# Editing a nanobody against a DUF1273 protein

The target is a DUF1273 domain-containing protein from Oscillospiraceae.

Target sequence: MYPKKKMMIVGSHTIAEPDRRVKLMISKLCGEGWHILVGDHSGLDAALQEYLRDMHTDWVRVYTARPRPQHNLDGWPVRRPPREGRWGGAPRHLQNTLAMTAAADCGMVLWDGRSMGTYFVMASLIEQGKSVWVYLPDRGGAHTLRTPEDLEKLLRAYVFPK

Starting nanobody, numbered sequentially along its chain: QVQLAESGGGLVQAGGSLRLSCAASGRLSDFVIMGWFRQAPGKERDFVAGIIGSSGSTYYADSVKGRFTITRDNYKNTLYLQMDSLKPEDTAVYYCKGIRHNFVTNEDEEVWGQGTLVTVSS

A model of the two together, with the target as the first chain:
């Protein structure tokens, strides 16, 4: 089967679940035939998996830094960071993050406006020339990022606001 | 954990200049963003100037634009604030701040210096 476009979905650990706007966007992506790349942690990852399972989504890949994923709610194919990659020597969670950003064509990022781990995901995608849709559910902002300058504006707006 | 230490504060007459330094115990290039803040007596801590780690791009509060210049020296691991055309309203304790991510622990680090007092007399 011809590979479809891949959307990774990640978020800050302080965000426990997708809201209605995020669910609608996920449903649209699934209806358009996108592959969804999702992590295996409790909280947001598990809530995203729950929604994808309830919609009977087939085109999902679960990324994990562990030998077995902590959560894989519908038995989707599992991906792990390659043992022999450019990221050898880095912590496994970072290798997993980098593997996800390398595999994705673009990203949907739920951000609390503070997490630098989430910021790093956005920075990694942007550095690869990939677009990011970032959503701040508690702060009412949504942005499409395409360039390092777009990402720089987020730092100025949310991390060090004047 | 990285530490920040400010120096260079003091007493100066209006119209004068000072240069503040913020020495880091680790690499400045590891900070996502760094900057200067100030707190006047009885007031909240306010943003003064910032520098983006990756690009070196700078930005300023309107009240200091054109008078203050933030720079960095990645070899000396020191952030600077050159303050020119000082006014009495610039009197405050000045703080250095940085944000970085520790990839080993997967934790964010918000780091503040201890502050250095700048007094501008009329």

Every structure and binding outcome here is computed, and none is measured.

## Variant 1

G35P, F103W and N106F give a far poorer predicted binder than the starting design. Originally, binder G35 grazes target F160, while F103 and N106 in CDR3 cover target H93, L94 and F120. The variant has no reliable pose. Proline may strain the backbone, or the larger rings may crowd the interface.

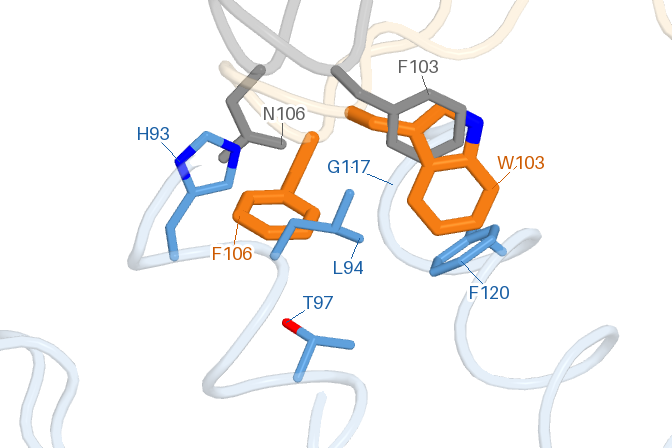
F103W and N106F are overlaid on the earlier pose near target H93, L94 and F120, with old side chains gray, new ones orange and target residues blue. In every panel, a dashed line is a polar contact in that particular model; a bond that most other predictions lack is treated as absent in the text.

## Variant 2

I33R with I52R is strongly disfavored by the calculation. Binder I33 normally rests on target F160, and I52 on target E152 and L155. No convincing complex forms, plausibly because long, charged arginines suit these largely nonpolar contacts poorly, despite the nearby glutamate.

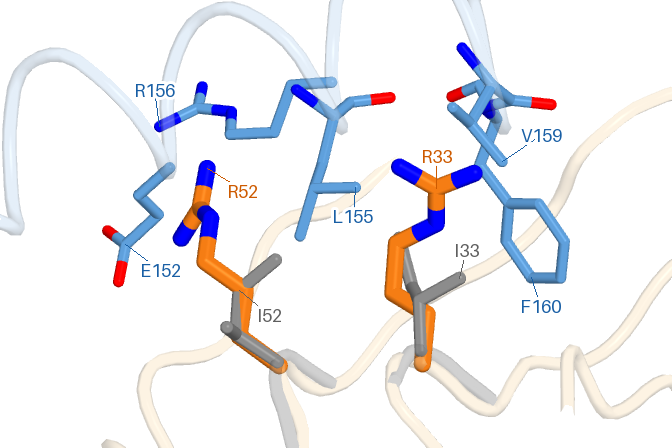
I33R and I52R are overlaid on the earlier pose near target E152, L155 and F160.

## Variant 3

With I33L and N106Q, the nanobody is predicted to bind much more weakly. The original residues touch target F160 and H93, respectively, and the variant cannot be placed confidently. Both edits are conservative, and the contacts do not explain so large a loss.

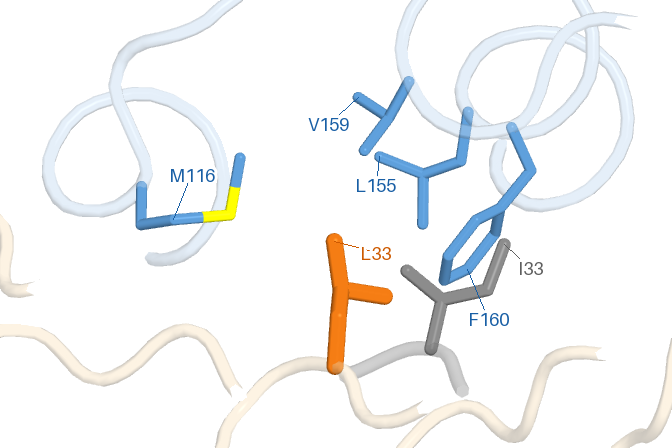
I33L is shown with target M116, L155, V159 and F160.

## Variant 4

F103A and D108N make a much poorer predicted binder, with no dependable pose. Alanine removes the ring that lies against target L94 and F120. Asparagine neutralizes binder D108, which hydrogen-bonds to the backbone of target M116. Either loss could matter.

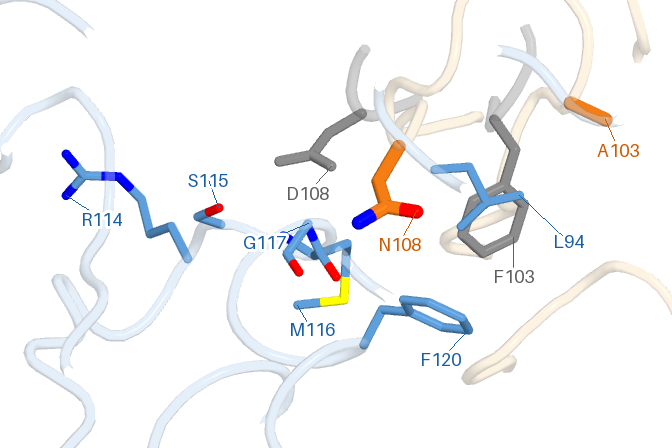
F103A and D108N are overlaid on the earlier pose near target L94, M116 and F120.

## Variant 5

The calculation heavily disfavors V32I, G35N and S57R together. In the running best, binder V32 nestles against target M116, Y119 and L155, G35 borders target F160, and S57 hydrogen-bonds to target E152. Every replacement is larger, so crowding is possible, but there is no trustworthy pose to confirm it.

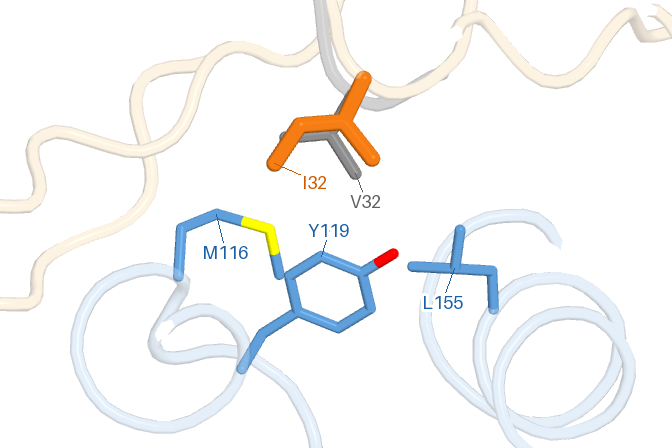
V32I is overlaid on the earlier pose beside target M116, Y119 and L155.

## Variant 6

H101K plus N106T is predicted to bind far more weakly. Binder H101 lies against target M116 and G117, and N106 against target H93. The new contacts are uncertain, though a flexible, charged lysine may be a poor substitute for a flat ring.

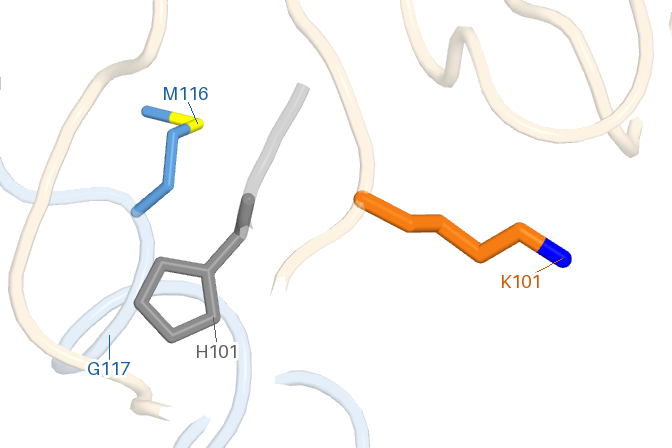
H101K is overlaid on the earlier pose beside target M116 and G117.

## Variant 7

S55T, S57G and F103V yield a far poorer predicted binder, leaving the starting design as the running best. Both binder serines hydrogen-bond to target E152, and glycine has no hydroxyl to offer. Valine may also fall short of target L94 and F120. Without a credible pose, both explanations remain inferences.

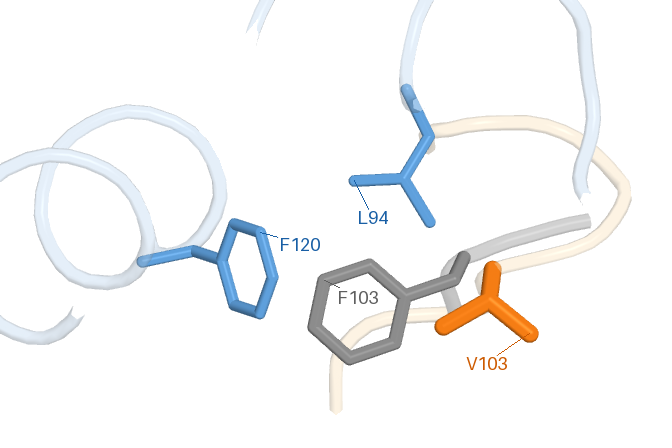
F103V is shown with target L94 and F120.

## Variant 8

I99S with R100K is favored by the calculation, and both edits enter the running best. Binder I99 touches target M116 and F160, whereas the smaller serine keeps only M116. K100 brushes target M116, where R100 has no steady contact.

Other contacts shift too. Binder I33, F47 and I52 gain target M116, P161 and F160, respectively. Binder V32 loses target L155, F37 loses target F160, and Y59 loses its hydrogen bond to that residue's backbone. A smaller, polar residue at 99 may let the surfaces settle differently, but neither edit is tested alone.

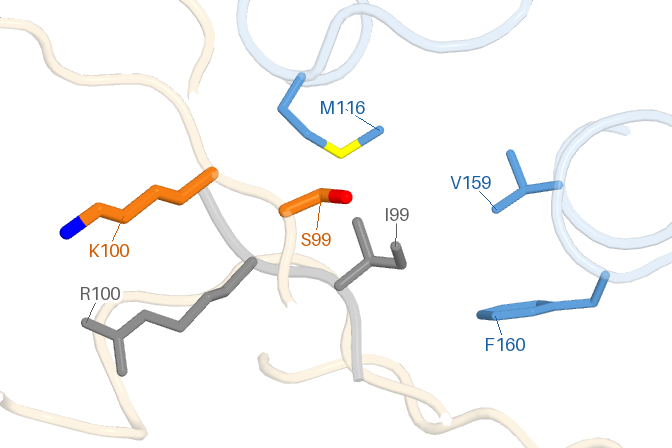
I99S and R100K are shown with target M116, V159 and F160.

## Variant 9

Adding S57K, V104M and D108I produces a much poorer predicted binder that lacks a reliable pose. Beforehand, binder S57 hydrogen-bonds to target E152, V104 touches target P91, and D108 hydrogen-bonds to target S115 and the backbone of M116 and G117. An isoleucine side chain cannot make such bonds, which probably contributes.

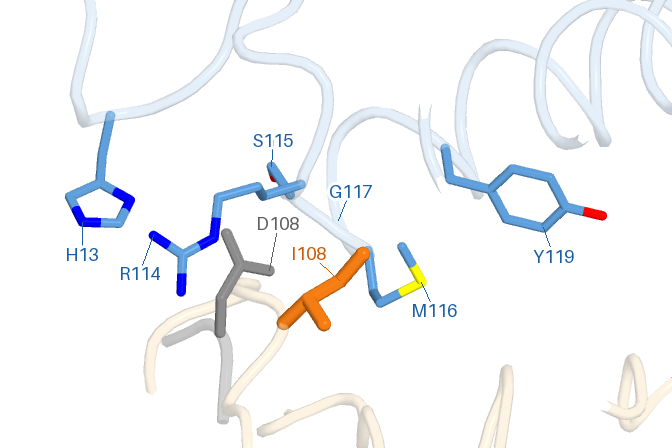
D108I is overlaid on the earlier pose near target S115, M116 and G117.

## Variant 10

I52L and Y59L are sharply disfavored by the calculation. In CDR2, I52 contacts target L155 and F160, while Y59 lies against target R156 and F160 and hydrogen-bonds to E152. The variant's placement is unresolved. Leucine changes the branching at 52 and removes the ring and hydroxyl at 59, suggesting that hydrophobicity alone is insufficient.

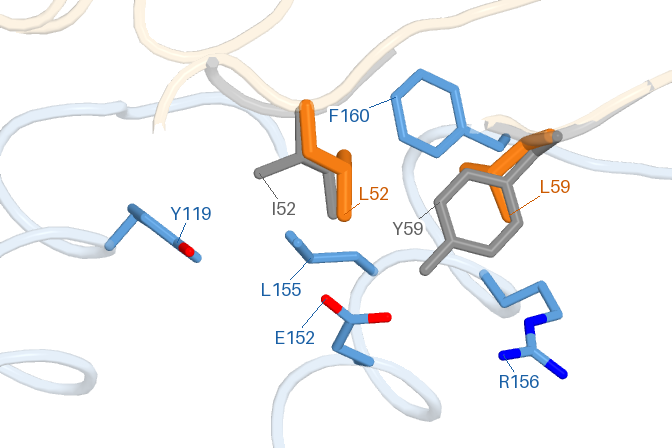
I52L and Y59L are overlaid on the earlier pose near target E152, L155, R156 and F160.

## Variant 11

S57N, H101Y and F103W leave predicted binding about the same and are not kept. Binder N57 retains the hydrogen bond to target E152, and Y101 still covers target M116 and G117. W103 keeps target P91, H93, L94 and F120 and adds T97. Preserving polar or aromatic character seems tolerable here, though the added contact brings no net gain.

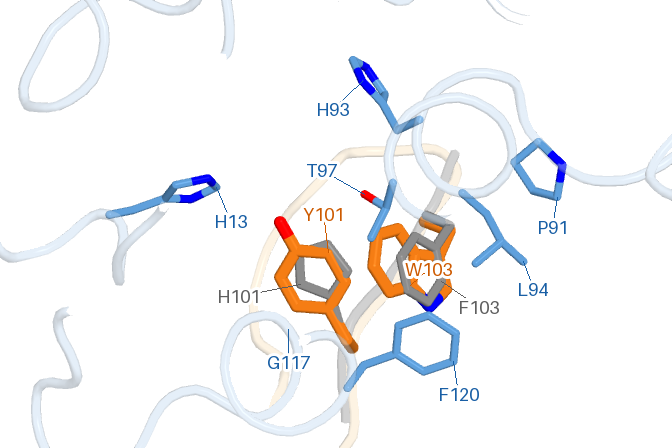
F103W and H101Y are shown with target H93, L94, T97, G117 and F120.

## Variant 12

With I33V, K100R and N106S, the design is predicted to bind about as tightly, so the running best stands. Binder V33 holds target V159 and F160 but loses M116, which position 100 still skims. S106 stays against target H93 without asparagine's hydrogen bond to target H41, and binder F103 stops packing against H93. These lost contacts appear dispensable in this combination.

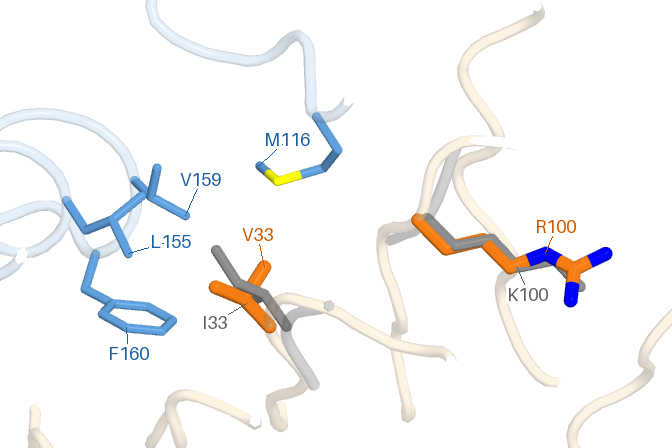
I33V and K100R are shown with target M116, V159 and F160.

## Variant 13

G50L, S57H and S99D are predicted to weaken binding greatly. The binder residues they replace meet target F160, E152 and M116, respectively, and no clear pose emerges. Added bulk in CDR2 or a charge beside the target's methionine could be responsible.

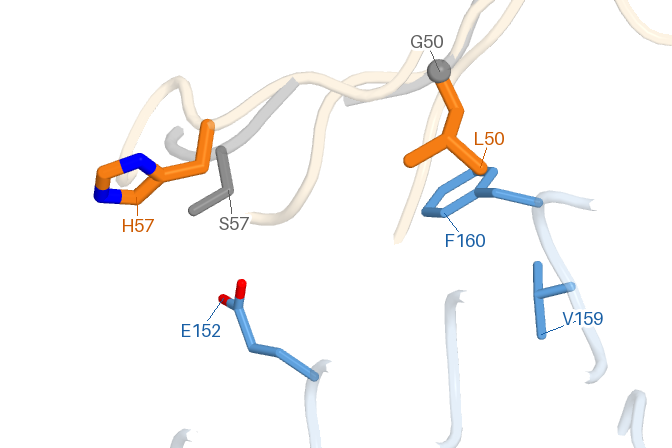
G50L and S57H are overlaid on the earlier pose near target E152, V159 and F160.

## Variant 14

S57N, N106D and D108N give a poorer predicted binder. Binder N57 and D106 preserve the hydrogen bonds to target E152 and H41. N108 still bonds to the backbone of target M116 but loses S115 and G117. This points to position 108 without isolating it: a carboxylate is well suited to accepting hydrogen bonds from a hydroxyl and neighboring backbone NH groups.

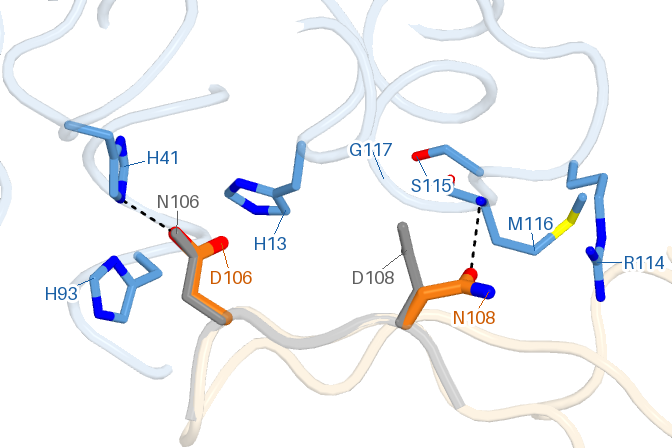
D108N and N106D are shown with target H41, H93, S115, M116 and G117.

## Variant 15

G50E, Y59G and S99N make a better predicted binder, which becomes the running best. Where binder G50 only grazes target F160, E50 lies against F160 and R156 and forms salt bridges with target R156 and K162. G59 gives up tyrosine's contacts, apart from a light touch on target R156. N99 keeps target M116 and adds V159.

Nearby, binder V32 gains target F120 and L155, and I33 trades target M116 for L155. Binder F47 and I52 lose target P161 and F160, respectively. Removing the tyrosine may make room for glutamate to pair with the target's positive charges, but the credit belongs to the edits jointly.

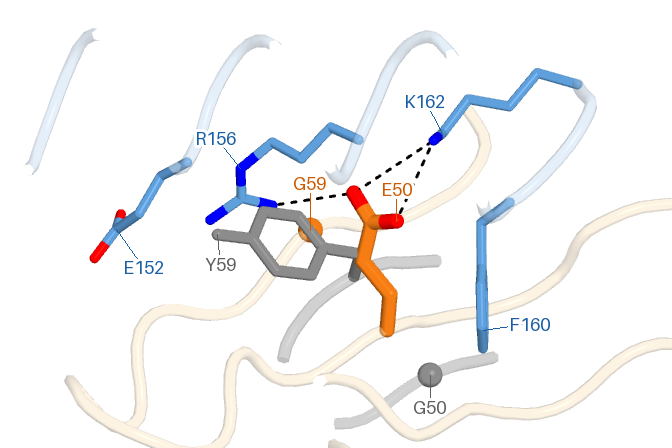
G50E and Y59G are shown with target E152, R156, F160 and K162.

## Variant 16

The calculation is essentially indifferent to K100R with H101Y, and neither is carried forward. Binder position 100 still only brushes target M116. Y101 stays against target M116 and G117, but loses F120 and the hydrogen bond to the G117 backbone. A ring here may matter more than that bond.

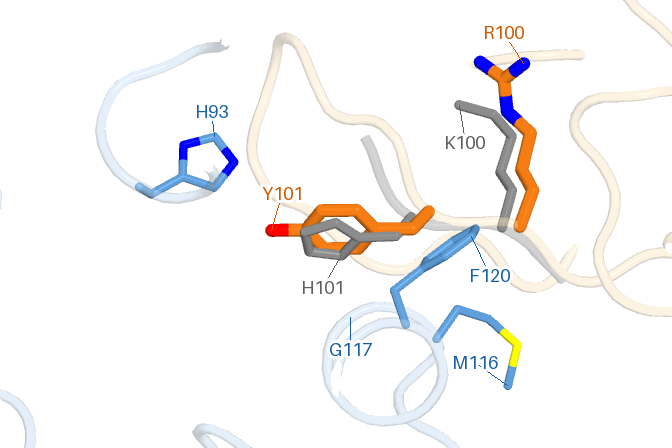
H101Y and K100R are shown with target M116, G117 and F120.

## The resulting design and what the target wants

The overall best predicted binder is variant 15, which differs from the start by G50E, Y59G, I99N and R100K.

Final sequence: QVQLAESGGGLVQAGGSLRLSCAASGRLSDFVIMGWFRQAPGKERDFVAEIIGSSGSTGYADSVKGRFTITRDNYKNTLYLQMDSLKPEDTAVYYCKGNKHNFVTNEDEEVWGQGTLVTVSS

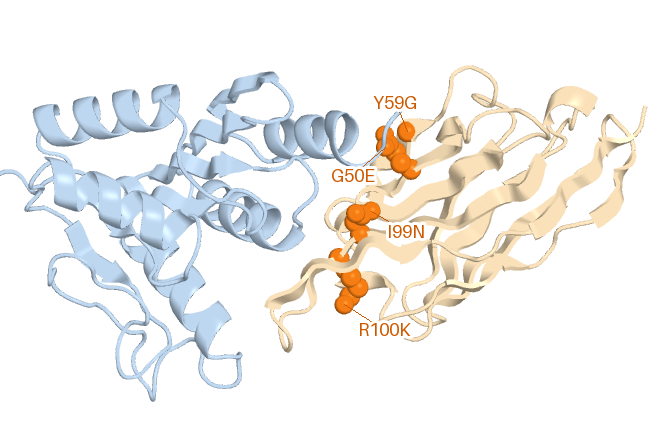
The final complex shows the target in pale blue and the binder in pale orange, with side chains that differ from the start as orange spheres.

The predictions favor compact hydrophobic residues at binder positions 32, 33 and 52 around target L155, with framework F37 and F47 against target F160. They also favor rings at binder 101, over target M116 and G117, and at 103, over target L94 and F120.

Around this packing, the preferred design places binder D108 against the target's S115 to G117 stretch, and small hydrogen-bonding residues at 55 and 57 beside target E152 and R156. Binder E50, accompanied by G59 and a neutral polar residue at 99, pairs with target R156 and K162. Binder position 100 accepts lysine or arginine.

Because the edits come in groups, the cautions are tentative. The predictions argue against arginine at binder 33 and 52, long basic residues at 57, losing the rings at 101 or 103, and replacing the aspartate at 108.